Designing a minibinder against a peptidase A2 domain-containing protein

The target is a peptidase A2 domain-containing protein from the Microgenomates group.

Target sequence: MKLPYYLAPGQPRSAGIPFVKVIYKNKTKKTTPVLTLVDSGAQVSYAPLDFALWLGIKVDHKHPLDLRGFNNVVTTCYPGLTTLEIDGRDIEIPVYYGGAANLQCILGQDPFFDLVKITFERYNNLFSIDWLIKSTKIN

Starting binder sequence: SVSASDYQAAALLLNLQAALADRARNDGPDDDDVDFFKFLKRMLKRLAKSSDVSPEVREMMREFFRAIDQ

Backbone model:
Amino acid sequence: MKLPYYLAPGQPRSAGIPFVKVIYKNKTKKTTPVLTLVDSGAQVSYAPLDFALWLGIKVDHKHPLDLRGFNNVVTTCYPGLTTLEIDGRDIEIPVYYGGAANLQCILGQDPFFDLVKITFERYNNLFSIDWLIKSTKIN
Amino acid sequence: SVSASDYQAAALLLNLQAALADRARNDGPDDDDVDFFKFLKRMLKRLAKSSDVSPEVREMMREFFRAIDQ
């Protein structure tokens, strides 16, 4: 899939951000599409803890990970297996959930970047996400 | 420059606008789908009370809340 870099209203072209729409799911609950940052500098995928609580996802407190946000605040986060729908395809990966210091959802390196080829064409205001395996659309 | 709170608020506003469009298409959705929109609205209201948000972004938040109350 090819995606434009997003600009917040009134921001210059230089502030474009590689957002992708993600639906977060657990059993019978699903979010609306949530703009999620594709971040090659992030070790893992992240969402605010309130998302896990709303979805009813159980987080694994035995495997904490400290994540540093934009404001240099460290937040202890815990993984929860989460179904993500991206471009009509469901994947199940660990998402790390932590306190409300950061409201931005993030797709990071492990394991999401192992499932896709991502091409950033910043100069062209585009990026692409291509799945590395043949997709069967369902669950 | 854009602060972390400004960046997060702009992204959340885009998510809420997309969710509002989905709600208009799904007249009579499950209470859970409606509850997530209300959940995002509460998150935005909490962020709007933060002193870290610039005046420009705070005005964007006010315009959003004004539009949905019409």
């Amino acid at each position: 899939m090819k995606l434009p870099y997003y600009l917040a209203p009134g921001q210059p072209r230089s502030a474009g951000i590689p957002f992708v729409k993600v639906i977060y799911k657990n059993k019978t609950k699903k979010t609306t599409p949530v703009l999620t940052l594709v971040d090659s500098g992030a070790q893992v995928s992240y969402a605010p803890l309130d998302f896990a609580l709303w979805l009813g996802i159980k987080v694994d407190h035995k495997h904490p990970l400290d994540l540093r946000g934009f404001n240099n605040v460290v937040t202890t986060c815990y993984p929860g297996l989460t179904t993500l729908e991206i471009d009509g395809r469901d994947i199940e990966i660990p998402v790390y959930y932590g306190g409300a210091a950061n409201l931005q959802c993030i797709l990071g390196q492990d394991p999401f970047f192992d499932l896709v080829k991502i091409t950033f064409e910043r100069y062209n205001n585009l990026f692409s996400i291509d799945w590395l395996i043949k997709s069967t659309k369902i669950n | 420059s854009v602060s972390a709170s400004d960046y997060q608020a702009a992204a959340l506003l885009l998510n809420l606008q997309a969710a509002l469009a989905d709600r208009a298409r799904n007249d009579g959705p499950d209470d859970d789908d409606v509850d997530f929109f209300k959940f995002l609205k509460r998150m935005l209201k909490r962020l709007a009370k933060s002193s870290d948000v610039s005046p420009e972004v705070r005005e964007m938040m006010r315009e959003f809340f004004r539009a949905i109350d019409q």

Every structure and binding outcome described here comes from computation, and none has been measured.

The first candidate, combining L12F, F39R and L47I, is predicted to lower affinity relative to the starting design. Neither sequence can be placed reliably on the target, so contacts cannot explain the difference.

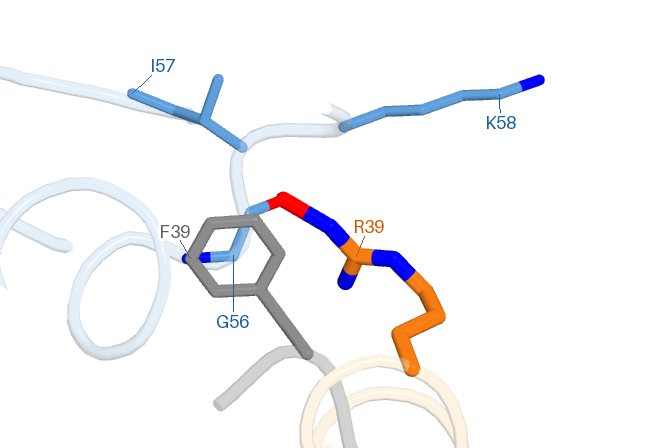
F39R near target Gly56, Ile57 and Lys58, with the old binder laid onto the new pose; in close-ups, old side chains are gray, new ones orange and target residues blue. Here and below, any dashes link polar atoms that lie close in one sampled model; only those that persist from model to model count as bonds in the text.

Modelling suggests that Y7I, in the binder's first helix, leaves binding about unchanged. The pose remains uncertain with either side chain, and the starting design is retained.

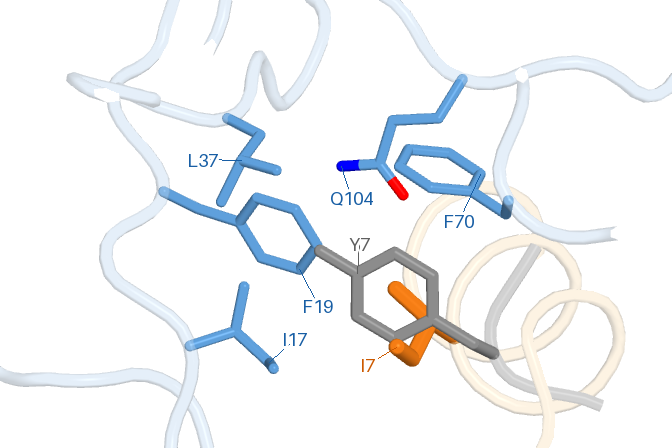
Y7I with target Ile17, Phe19, Phe70 and Gln104.

A11L, in the same helix, is a probable improvement in the predictions. The binder now takes up a defined pose, with its Leu11 against target Leu103 and Gln104. Leucine reaches farther than alanine and plausibly supplies a hydrophobic anchor on this target loop. This candidate becomes the best design so far.

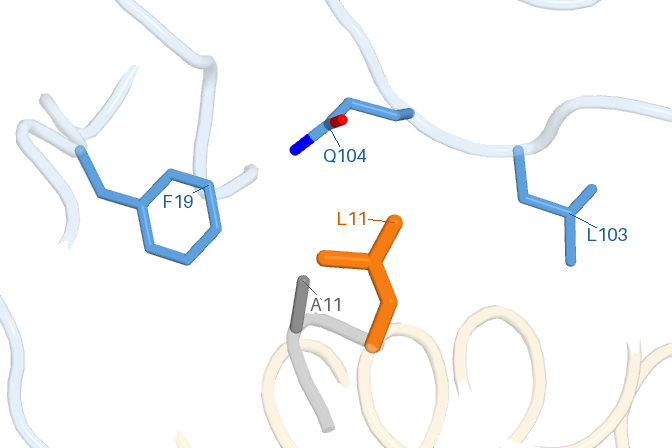
A11L with target Phe19, Leu103 and Gln104.

Should Q8L be adopted, the target is expected to be held more weakly. Binder Gln8 lies against target Asn102 and Leu103 and hydrogen-bonds to the Leu103 backbone, whereas leucine touches Ala101 instead. Binder Asn15 gains contact with target Leu35, but the new packing apparently does not repay the lost hydrogen bond. Gln8 is kept.

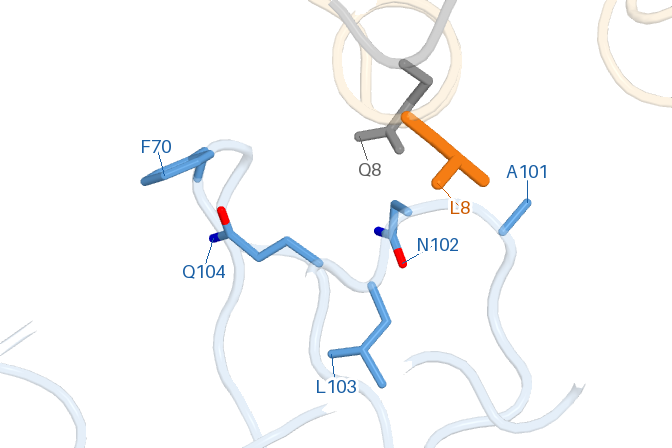
Q8L with target Ala101, Asn102 and Leu103.

The candidate carrying Y7K, L11R and L14R is predicted to lower affinity sharply, and its pose becomes uncertain. Previously, binder Tyr7 hydrogen-bonded to target Gln104, binder Leu11 rested on Leu103 and Gln104, and binder Leu14 met target Tyr6. Three positive charges probably suit this partly nonpolar surface poorly, although their effects cannot be separated.

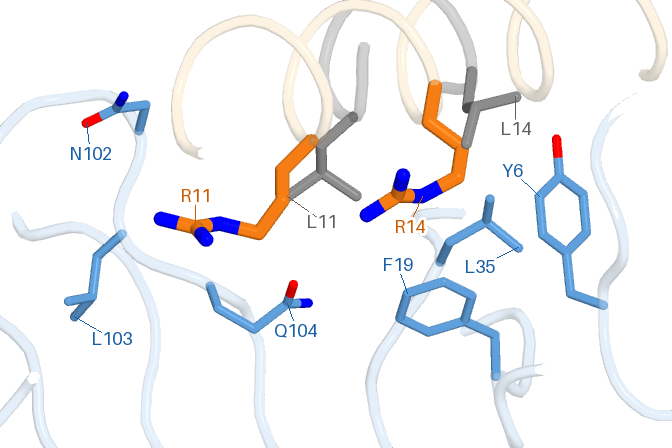
L14R and L11R with target Tyr6, Phe19, Leu35, Leu103 and Gln104.

The model suggests that D22L, D33A and F36L together loosen binding greatly, leaving no dependable pose. In the best design so far, binder Asp22 touches target Pro33, and binder Asp33 touches target Thr32. Phe36, in the binder's second helix, nestles among target Thr31, Thr32, Val34, Phe51 and Trp54. Losing that ring is a plausible cause, but the other replacements may contribute.

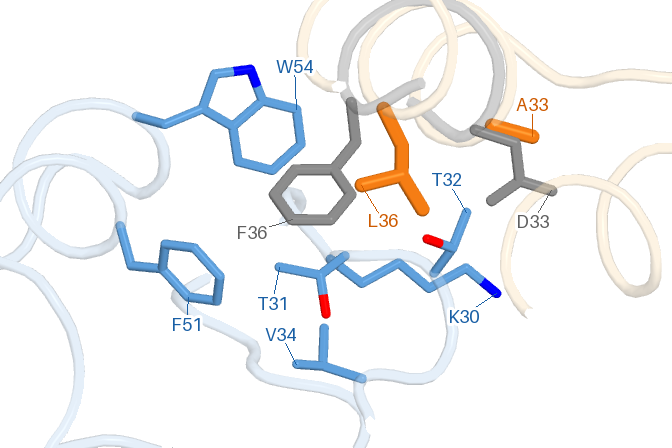
F36L and D33A with target Thr32, Val34, Phe51 and Trp54, the variant laid onto the earlier design's pose.

D35Y, in the second helix, is a probable impairment of modelled binding. Both aspartate and tyrosine lie against target Trp54, so the ring finds no new partner. Binder Asn15 gains contact with target Leu35, but binder Phe39 loses target Phe51, suggesting that the extra bulk disturbs neighbouring packing. Asp35 stays in the binder.

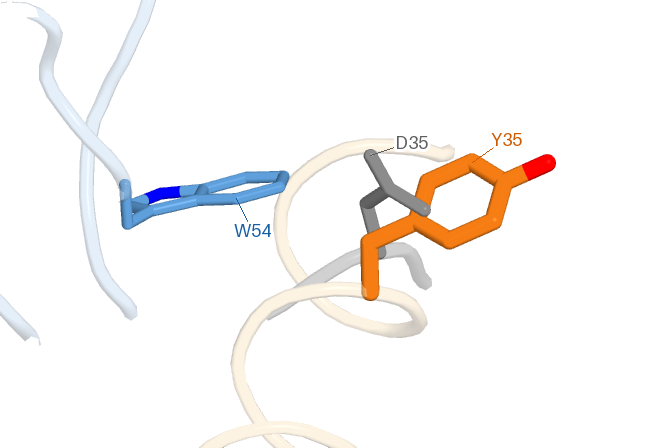
D35Y with target Trp54.

With L12M, A18K and D22R, the target is expected to be held far more weakly, and no reliable pose emerges. Along the first helix, binder Leu12 had rested on target Leu103, while binder Asp22 met target Pro33 and binder Ala18 just grazed it. Long, positive side chains may be unwelcome beside that proline and the nearby target lysines, but no replacement is isolated here.

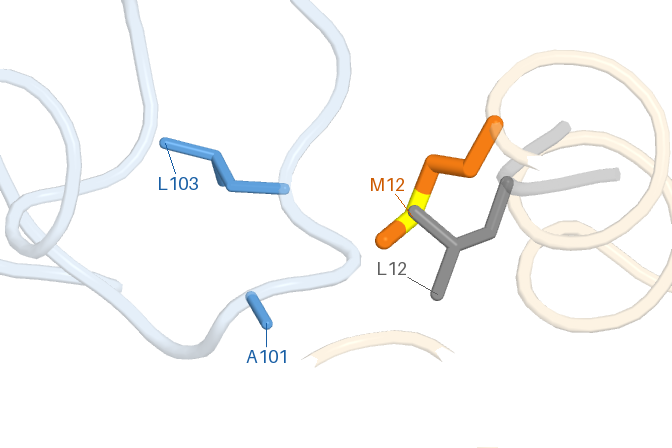
L12M with target Ala101 and Leu103.

The combination of A18L, D32Y and F36L is computed to be strongly affinity-lowering, again without a settled pose. Besides altering the residue near target Pro33, it removes the binder aspartate that hydrogen-bonds to the backbone of target Lys30, and the ring seated against target Phe51 and Trp54. Both candidates containing F36L fare badly, which suggests, without proving, that binder Phe36 matters.

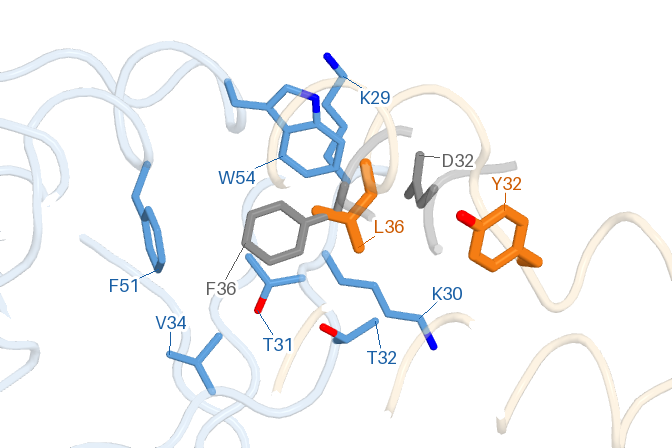
F36L and D32Y with target Lys30, Thr32, Phe51 and Trp54.

The modelled complex suggests that D22V tightens binding greatly. Where aspartate touched target Pro33, valine packs against both Thr32 and Pro33. Binder Asp33 also gains a salt bridge to target Lys30, while binder Tyr7 loses its packing on target Gln104. A compact nonpolar group probably fits here without the cost of shielding a charge from water. Leucine and arginine were tried only alongside other changes, so their own effects are unknown. D22V joins A11L in the best design so far.

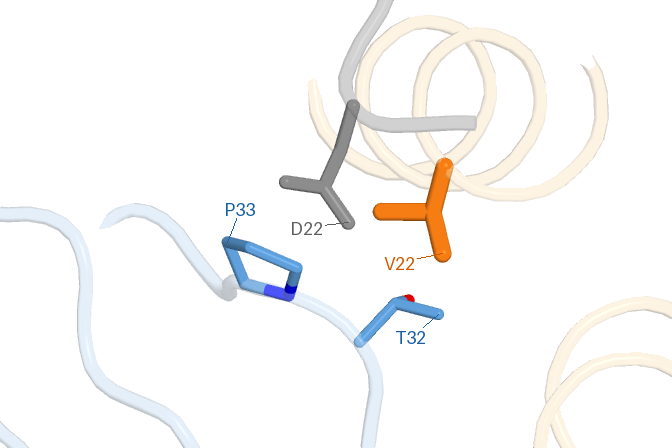
D22V with target Thr32 and Pro33.

L14M, A18I and M43K together are a probable improvement in predicted binding. Binder Met14 keeps the leucine's contact with target Leu35 and exchanges Tyr6 for target Ala8. Binder Ile18 reaches target Lys21, Pro33 and Leu35, where alanine scarcely met Pro33. In the second helix, binder Lys43 retains the methionine's contact with target Leu103 and forms a salt bridge to target Asp50, which binder Arg46 gives up. Binder Tyr7 also gains packing on target Ile17 and Gln104, and binder Leu11 on target Leu35. Fuller packing and a well-placed charge may both help, but the credit cannot be divided. All three replacements are carried forward.

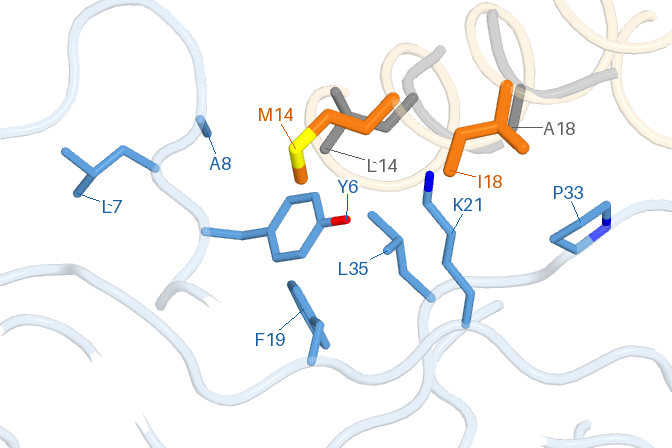
L14M and A18I with target Tyr6, Ala8, Lys21, Pro33 and Leu35.

Should Q8F be adopted, the target is expected to be held about as tightly. Binder Gln8 gives up hydrogen bonds to target Asn102 and the Leu103 backbone. Phenylalanine still touches Asn102 and reaches target Phe70, as binder Tyr7 now does too. This aromatic packing may supply the compensation that leucine lacked. With no net gain, Gln8 remains.

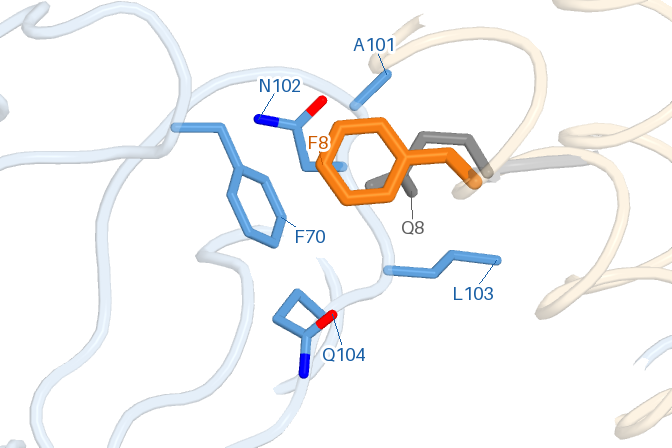
Q8F with target Phe70, Asn102 and Leu103.

F39A is predicted to lower affinity severely. Binder Phe39 lies across Asp50, Phe51 and Trp54 of a target helix, and with alanine the pose is no longer reliable. A methyl group presumably cannot cover this aromatic patch. Because the replacement is made alone, it is direct evidence that the modelled interface depends on this side chain.

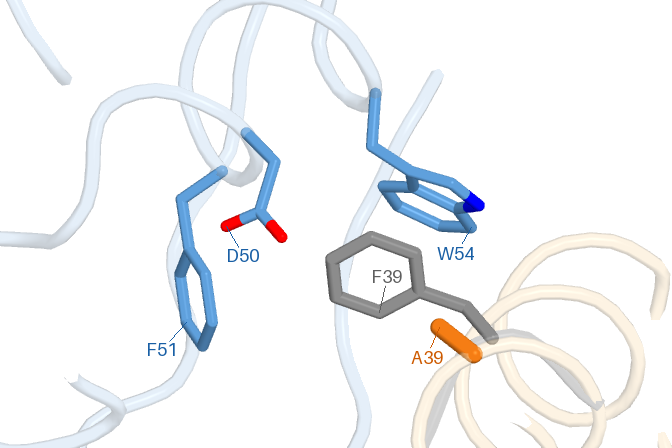
F39A with target Asp50, Phe51 and Trp54, the variant laid onto the earlier design's pose.

Modelling suggests that M14D, D30G and K43R together loosen binding. Binder Asp14 touches and hydrogen-bonds to target Tyr6 but abandons the methionine's contacts with target Ala8 and Leu35. Glycine in the binder's loop loses the salt bridge to target Lys30, while binder Arg43 keeps the one to target Asp50 and trades Leu103 for Pro48. Elsewhere, binder Gln8 loses its hydrogen bond to the target backbone, binder Asp32 its contact with target Lys29, and binder Asp33 its bridge to target Lys30. These losses probably outweigh the gains, and the candidate is dropped.

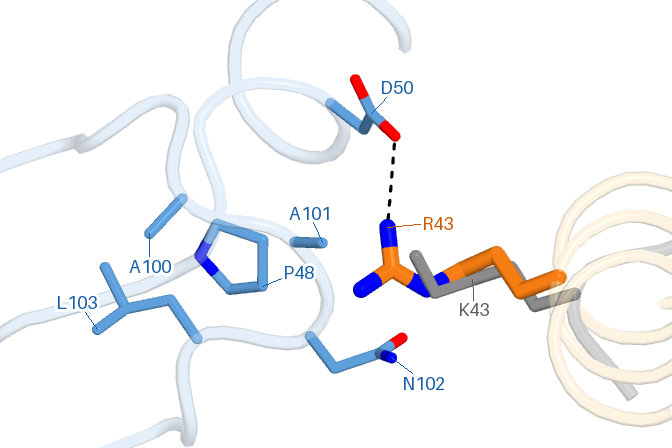
K43R with target Pro48, Asp50 and Leu103.

K43R alone is probably neutral for predicted binding. Like lysine, arginine pairs with target Asp50 and lies against target Leu103, and an added hydrogen bond to the backbone of target Ala100 brings no evident benefit. Either long, positive side chain seems adequate, which points to M14D, D30G or both in the preceding loss. Lys43 is kept.

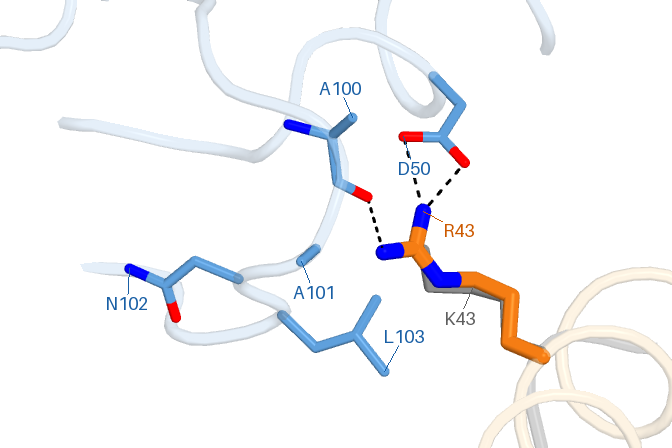
K43R with target Asp50, Ala100 and Leu103.

With V2I, Q8F and F39L, the target is expected to be held far more weakly. Binder Ile2 makes fuller contact with target Gln11 than valine did, and binder Phe8 touches target Asn102 without the glutamine's hydrogen bonds. Binder Leu39 keeps target Asp50 but loses Phe51 and Trp54. The pose shifts, parting binder Val22 from target Thr32 and breaking the links from binder Asp30 and Asp32 to target Lys30. Since Q8F alone is neutral and F39A very damaging, F39L is the likeliest cause, though it is not isolated.

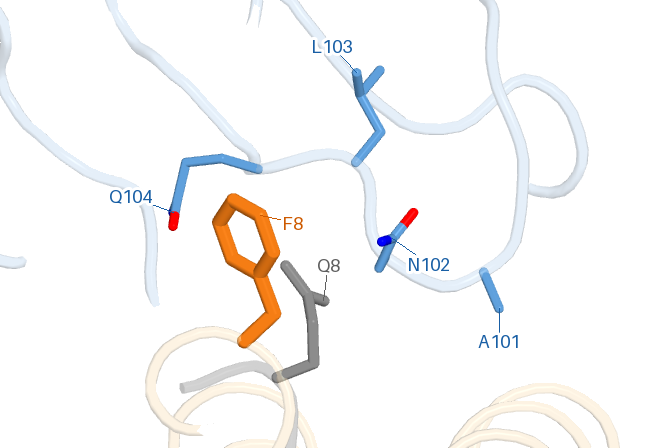
Q8F with target Ala101, Asn102, Leu103 and Gln104.

The best design overall carries A11L, L14M, A18I, D22V and M43K. It has a confidently modelled interface and is predicted to bind far better than the starting design.

Final binder sequence: SVSASDYQAALLLMNLQIALAVRARNDGPDDDDVDFFKFLKRKLKRLAKSSDVSPEVREMMREFFRAIDQ

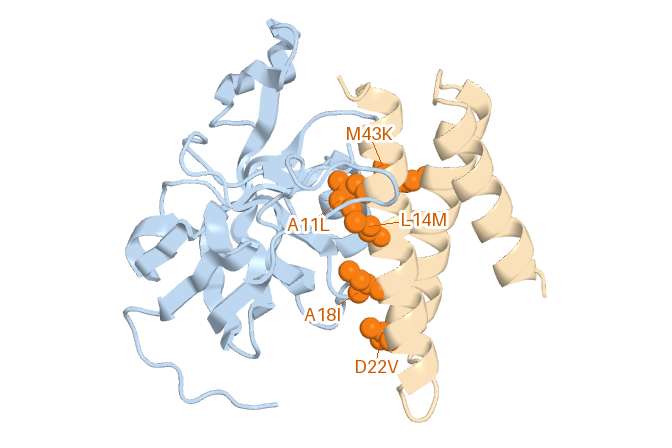
The final complex, with the target pale blue, the binder pale orange and side chains that differ from the start as orange spheres.

The predictions favor a nonpolar face on the binder's first helix. Leucine at position 11 covers target Phe19, Leu35, Leu103 and Gln104, and valine at 22 sits by target Thr32; each helps as a single replacement. Methionine at 14 and isoleucine at 18, supported only as part of a combination, extend this face over target Leu35. At position 8, glutamine hydrogen-bonds to the target loop, and phenylalanine serves about as well.

On the second helix, the predictions favor phenylalanine at 39 and, less certainly, at 36, both against target Phe51 and Trp54. Lysine or arginine at 43 pairs with target Asp50, while binder aspartates at 30, 32, 33 and 35 engage target Lys29 and Lys30. The changes to avoid are smaller side chains in place of those two rings, leucine at 8, tyrosine at 35 and, on the evidence of combined replacements, charges on the first helix's nonpolar face or loss of the acidic residues facing target Lys30.